# Varying a minibinder against a Cytophagales STAS/SEC14 protein

The target is a STAS/SEC14 domain-containing protein from Cytophagales, possibly a single domain of it: MQTLFSSAYLYIYLHRTTHPTLELHWLDFVPSADFRACIDELMRLARAHQAKALIADNRLLRALRQADLQWSGDVVFRGLSELGGQRFAAVESLDAMNRMGVQALVATVIPDTALTSQFFTTIEEARAWATAPL

The starting design is a 68-residue minibinder with three helices: NPATSSPYLRGLLEDLEANADIIARRVRRSDIEEAYRELREAAERADDPEERDLHLRLAAVFARILSQ

Predicted structure:
């Protein structure tokens, strides 16, 4: 597992196992502009590495404003799908408002994509699922 | 703490009020119940009266959803 990006708000790792898989670790509350900058970097790396799967560890991520949440769903899920991505795994936030926002986003956006999504309580389960053979 | 600041909480309240119907239909009831409890507890811990009030107002939206 290789570190591709690190900042005050987000770490991004690459798994090179069966297929390229990006793993995000959100570290704390993220202001809107910083959140959007992090998502732009994620998509740059997803294109550069031809990511087939994305793991988001949202455990420490707080509730997002609806405009940022919707924007990120459109950019990430549709963008990853267009690149040939297949899987989105999320480790659920400890913040119930974040969990509700992400549940609604996934329910409304993922069906229009080629992605399959799943929620987990542990990073180990999320990794096992996302990196399993395609 | 920006995650408990009044401007942030006011924004969340606006979003929640605008999306209450979607939440009622798409979100697991147990997550709504936990959000209600978490917001009540946050209100109890808040030192600032406006932050306390905003947490209670957020909780009230969830209480209304749960009463349906």

On one side of the site, target loop residues F29, R62, A63 and R65, together with Q66, meet the binder's N-terminal loop and helix 1. On the other, a target helix presents A96, M97, R99, M100 and Q103, with the acidic E92 and D95 nearby, to the binder's helices 2 and 3 and the loop after helix 1.

All complexes here are modelled, so both contacts and binding outcomes are predictions rather than measurements. Each variant is made from the best design so far, the parent, and compared with it. Residues belong to the binder unless identified as the target's.

## 1. A3L and L58I

Together, A3L and L58I are predicted to stabilize the complex. In the N-terminal loop, leucine meets target F29 and R62 as alanine did, plausibly covering them with more nonpolar surface. In helix 3, L58 only grazed target M97, and I58 has no consistent partner in this model. Elsewhere, D31 settles against target R99 while L12 leaves target M97. Neither substitution can be credited alone, and both are carried forward.

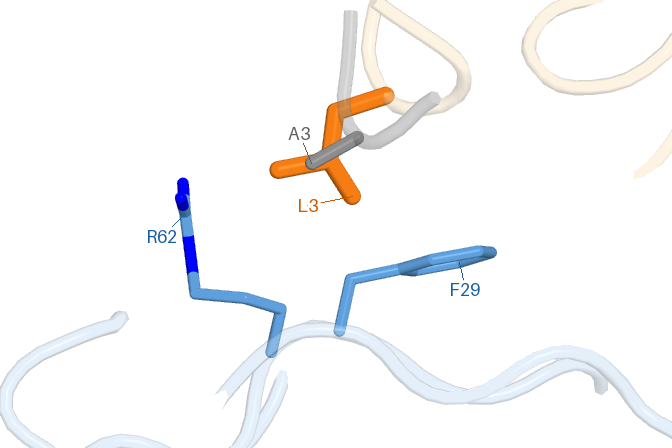
A3L beside target F29 and R62, with the old side chain gray, the new one orange and target residues blue. In every panel, a dashed line is a polar contact in that particular model; only those that persist from model to model count as bonds in the text.

## 2. E14L and I22M

With E14L and I22M in helix 1, the modelled interface deteriorates sharply. E14 lay at the fringe of target R65, and leucine finds no lasting contact, so a favorable charge may have been lost. M22 rests on target A104, which isoleucine hardly reached, but helix 2 loses the packing of D31 against target R99 and E34 against target A96. These modest shifts do not readily explain so large a setback.

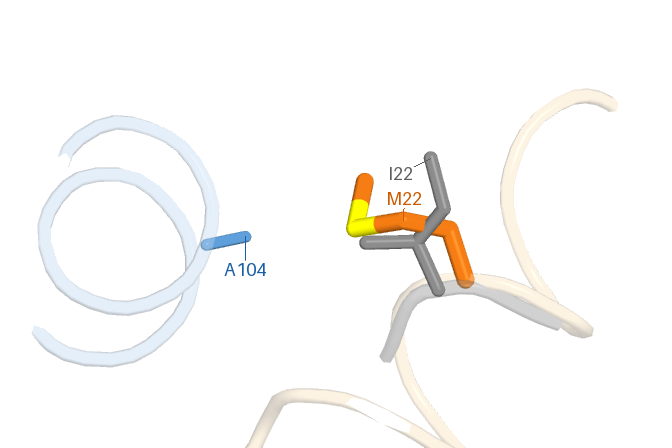
I22M next to target A104.

## 3. N19S and D31Q

The predicted effect of N19S and D31Q is negative. Serine in helix 1 loses asparagine's contact with target Q66. In helix 2, D31 formed a salt bridge with target R99 and a hydrogen bond to target Q103; glutamine bonds to target E92 instead, and R28 loses its own links to target E92 and Q103. Removing an acid from beside another acid might seem helpful, but here the surrounding polar network rearranges.

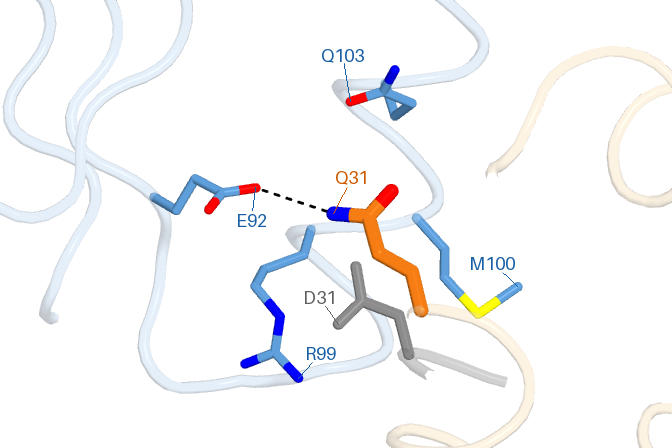
D31Q among target E92, R99, M100 and Q103.

## 4. R28G and A35G

R28G and A35G leave predicted binding about the same, and the parent stays. The loop gives up R28's salt bridge to target E92 and backbone hydrogen bond to target Q103, but also sheds a positive charge near target R99. In helix 2, G35 only brushes target M100, and D31 loses its salt bridge to target R99. New packing by I23 on target M100 and R26 on target A104 and T108 may compensate.

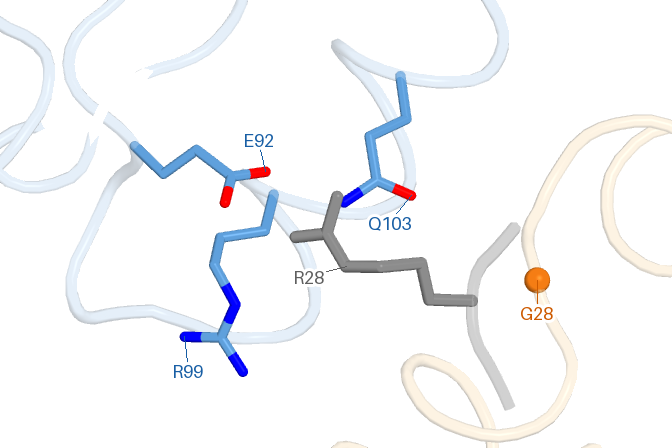
R28G with target E92, R99 and Q103.

## 5. R26I and V27I

The modelled interface is essentially unchanged in quality by R26I and V27I, so neither is kept. At the end of helix 1, isoleucine lies against target A107 as arginine did, suggesting that this contact needs no charge. In the loop, I27 keeps target M100 but lets go of target Q103. R28 loses its polar links, perhaps offset by L12 and I58 reaching target M97.

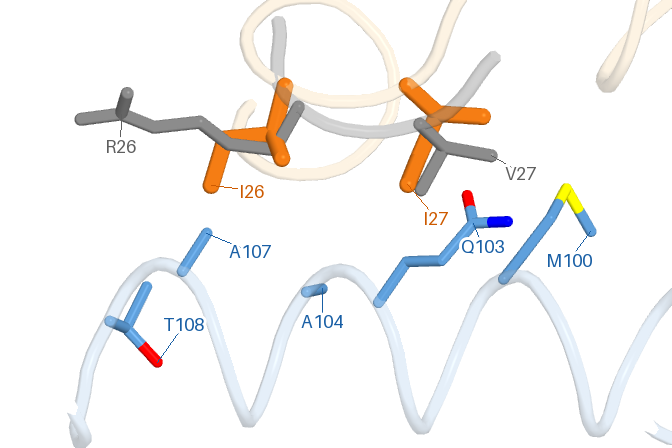
V27I and R26I alongside target M100, Q103, A104, A107 and T108.

## 6. R28N and D31F

R28N with D31F is predicted to impair binding. N28 preserves the backbone hydrogen bond to target Q103 but cannot form a salt bridge with target E92. F31 lies against target E92 and Q103, putting a nonpolar ring where aspartate had polar bonds. Since glycine was tolerated at position 28, D31F is the likelier cause.

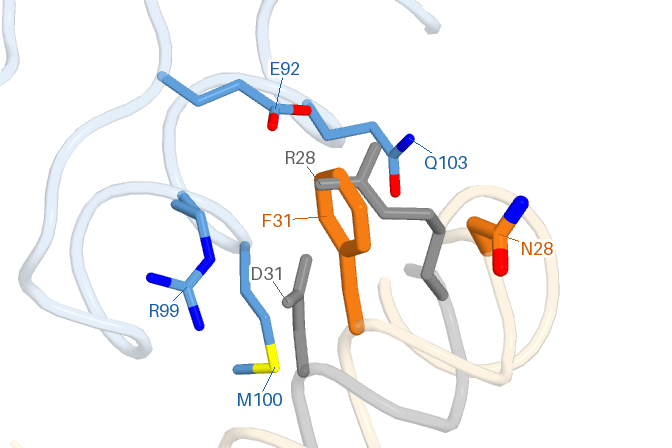
D31F and R28N facing target E92, R99, M100 and Q103.

## 7. Y8V and E34Y

Y8V and E34Y are predicted to destabilize the complex severely. In helix 1, Y8 both leans on target F29 and hydrogen-bonds to the backbone of target A63. Valine keeps only the former contact, and L3 slips off target F29. In helix 2, Y34 still touches target A96 but lacks glutamate's salt bridge to target R99. Both sides of the site lose something, so the cost cannot be apportioned.

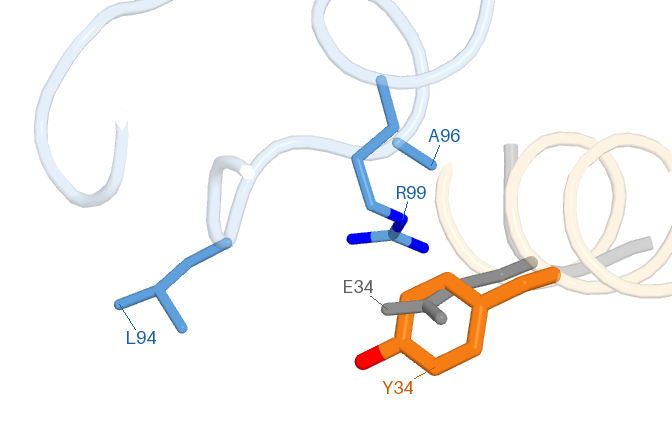
E34Y near target L94, A96 and R99.

## 8. D31A and A35M

For D31A and A35M, both in helix 2, the predicted effect is strongly negative. The binder cannot be placed reliably, so there are no new contacts to read. Alanine cannot reproduce D31's bonds to target R99 and Q103, and methionine may be too large where A35 sat against target M100.

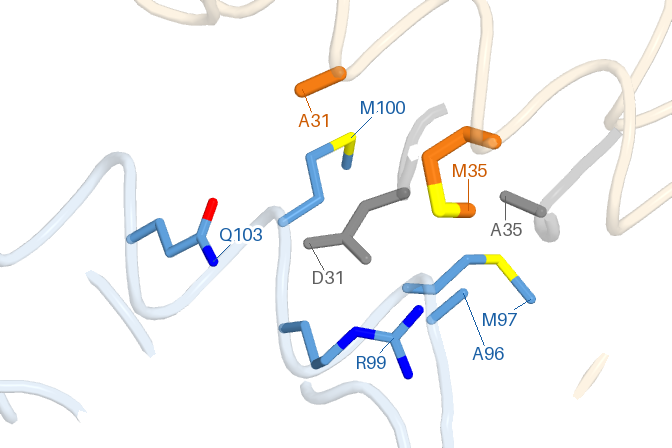
A35M and D31A with target A96, M97, R99, M100 and Q103.

## 9. P2R and I23Y

P2R and I23Y are predicted to impair binding greatly. Again the model gives no trustworthy arrangement. In the parent, P2 in the N-terminal loop rests on target F29, and I23 in helix 1 just reaches target M100. A flexible, charged arginine may suit the first spot poorly, or tyrosine may crowd the second, but both ideas are conjecture.

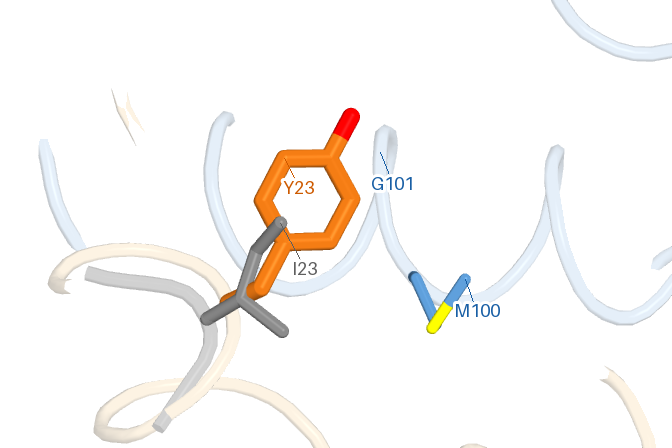
I23Y, laid onto the parent's pose, beside target M100 and G101.

## 10. R28Y and E34F

The modelled interface deteriorates markedly with R28Y and E34F. Y28 keeps the backbone hydrogen bond to target Q103 but loses the salt bridge to target E92. F34 leaves target A96 and lies along target R99 without balancing its charge. Losing both ion pairs together may be costly, or aromatic rings may simply fit this polar patch badly.

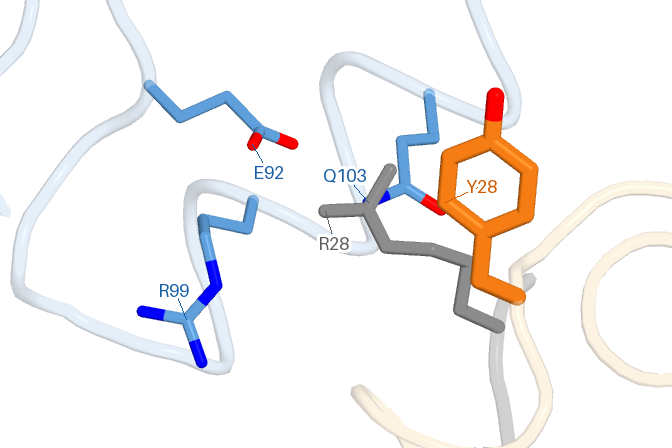
R28Y beside target E92, R99 and Q103.

## 11. E14L and N19D

Combining E14L with N19D is predicted to destabilize the complex. Leucine again gives up E14's marginal contact with target R65, and D19 largely withdraws from target Q66, against which asparagine rested. Both variants containing E14L fare poorly, which hints that an acid near target R65 helps, though neither isolates it.

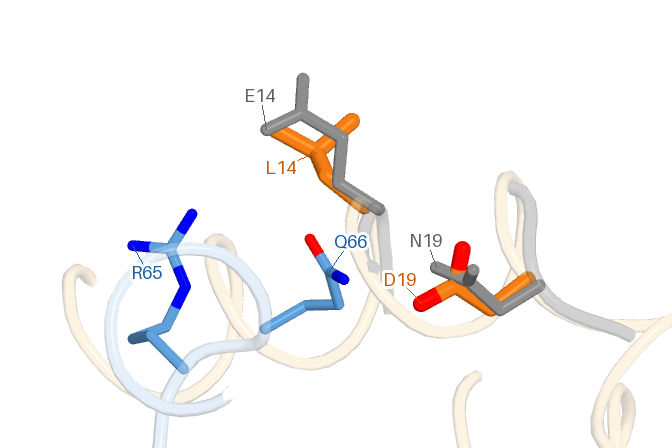
N19D and E14L opposite target R65 and Q66.

## 12. Y8E and D31E

Y8E and D31E have a large negative predicted effect. E8 loses the hydrogen bond to target A63 and scarcely reaches target F29, from which P2 and L3 also detach. E31 remains near the like charge of target E92, yet forms neither of aspartate's bonds to target R99 and Q103. Keeping the charge apparently does not preserve the geometry when the side chain is one carbon longer.

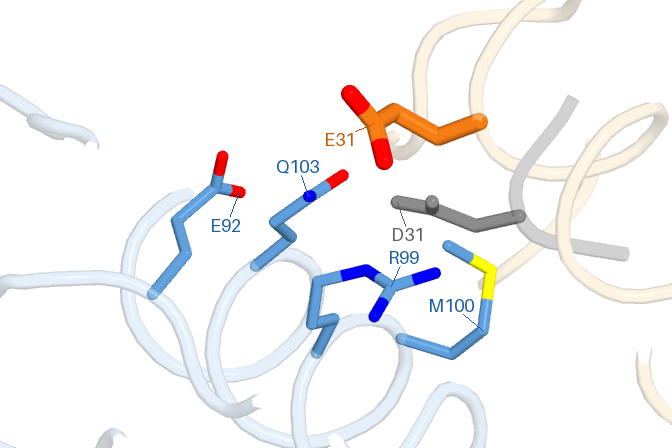
D31E amid target E92, R99, M100 and Q103.

## 13. L39H and F62A

With L39H and F62A, the modelled interface improves. In helix 3, alanine gives up F62's contacts with target M97 and M100, while H39 in helix 2 sits against target M97, which leucine only skimmed. A35 shifts from target M100 to M97, I23 gains target M100, and I22 reaches target T108. Removing the bulky ring may let helices 1 and 2 seat better, although histidine's share is unknown. Both substitutions enter the new parent.

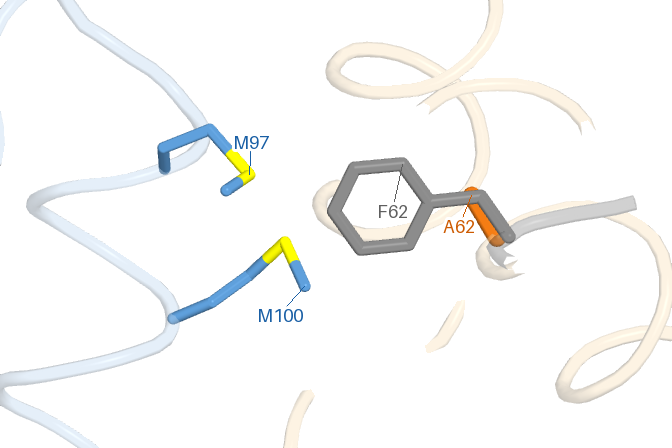
F62A next to target M97 and M100.

## 14. Y8L and I32Y

Y8L with I32Y is predicted to destabilize the complex greatly, leaving no dependable binding mode. Leucine has no hydroxyl to offer the backbone of target A63. In helix 2, I32 was only marginally in touch with target M100, and tyrosine may not fit there. Every replacement of Y8 so far accompanies a steep decline, which points toward that position without proving it responsible.

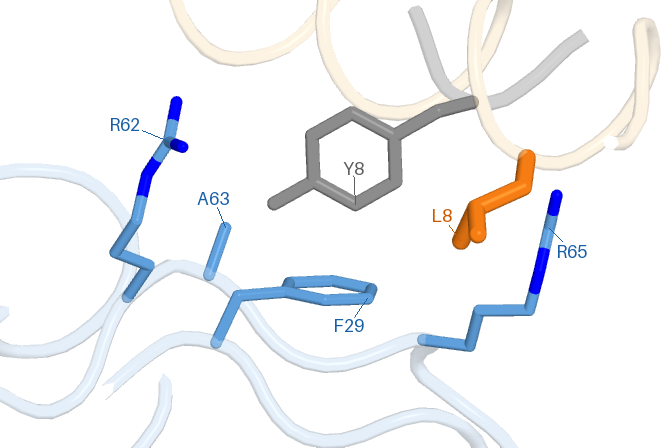
Y8L with target F29, R62, A63 and R65.

## 15. N19Y and E34R

The predicted effect of N19Y and E34R is roughly neutral, and the parent is retained. Y19 maintains the contact with target Q66. R34 turns a salt bridge with target R99 into a like-charge pairing, but stays on target A96 and reaches target L94, hydrogen-bonding to its backbone. The salt bridge therefore looks replaceable, perhaps because a long, flexible polar side chain can find another bond where the aromatic rings did not.

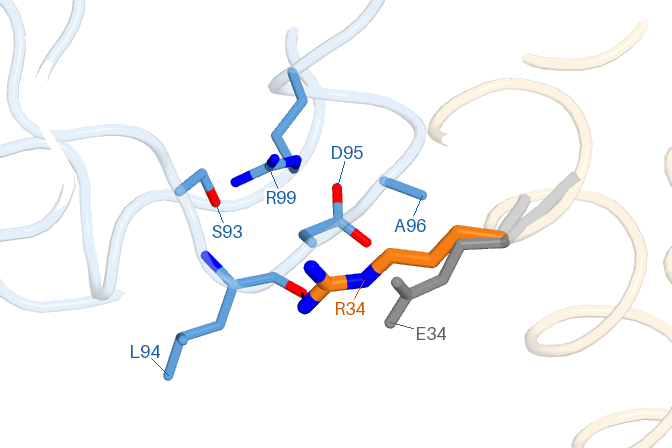
E34R beside target S93, L94, D95, A96 and R99.

## 16. L12W and L16Y

L12W and L16Y in helix 1 are predicted to impair binding. Each ring extends its predecessor's reach: W12 touches target M97 as well as A63, and Y16 touches target M100 as well as M97. However, the hydrogen bonds from Y8 to target A63 and from the G11 backbone to target R65 disappear. The added bulk probably displaces helix 1 from the target loop.

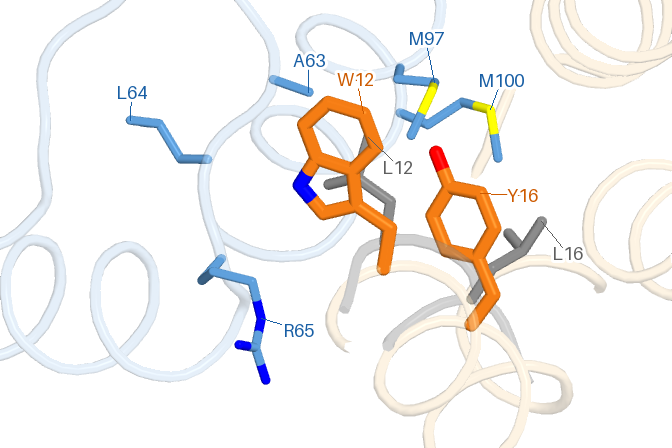
L12W and L16Y against target A63, L64, R65, M97 and M100.

## 17. D15L and R28L

Predicted binding holds about level with D15L and R28L, and neither is adopted. In helix 1, D15 made a salt bridge with target R65 and a hydrogen bond to the backbone of target Q66; leucine instead nestles among target Q66, L69 and G101. The G11 backbone switches its hydrogen bond from target R65 to the Q66 backbone, while L28 loses arginine's links to target E92 and Q103. New packing seems to balance the lost polar bonds.

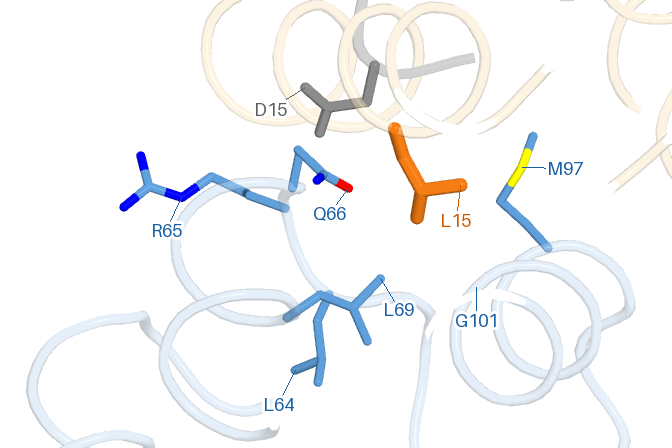
D15L among target L64, R65, Q66, L69, M97 and G101.

## The best design and what the target wants

The best design is variant 13, which carries A3L, L39H, L58I and F62A and is predicted to bind far better than the start, with a confidently modelled interface: NPLTSSPYLRGLLEDLEANADIIARRVRRSDIEEAYREHREAAERADDPEERDLHLRIAAVAARILSQ

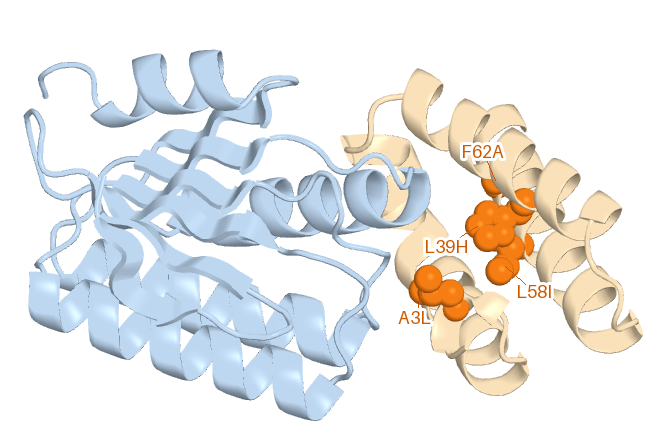
The whole final complex, with the target pale blue, the binder pale orange and side chains that differ from the start as orange spheres.

Because substitutions came in pairs, preferences at single positions are inferences. On the loop side of the site, the predictions favor nonpolar P2 and L3 around target F29, and above all tyrosine at position 8, which combines ring packing with a hydrogen bond to the backbone of target A63. They also favor keeping E14, and leucines over large aromatics at positions 12 and 16. At position 19, asparagine and tyrosine both maintain contact with target Q66.

Along the target helix, the predictions favor packing spread over L16, I22, I23, V27, A35 and H39, with a small residue at position 62. The polar patch around target R99 and Q103 appears best served by aspartate at position 31, since every replacement there accompanies a decline, and by a long polar side chain at position 34. Positions 15, 26 and 28 can give up their charges with little predicted change.

The models argue against aromatic rings at positions 31 and 34, and against bulk that gains contact at the expense of the hydrogen bonds holding helix 1 to the target loop.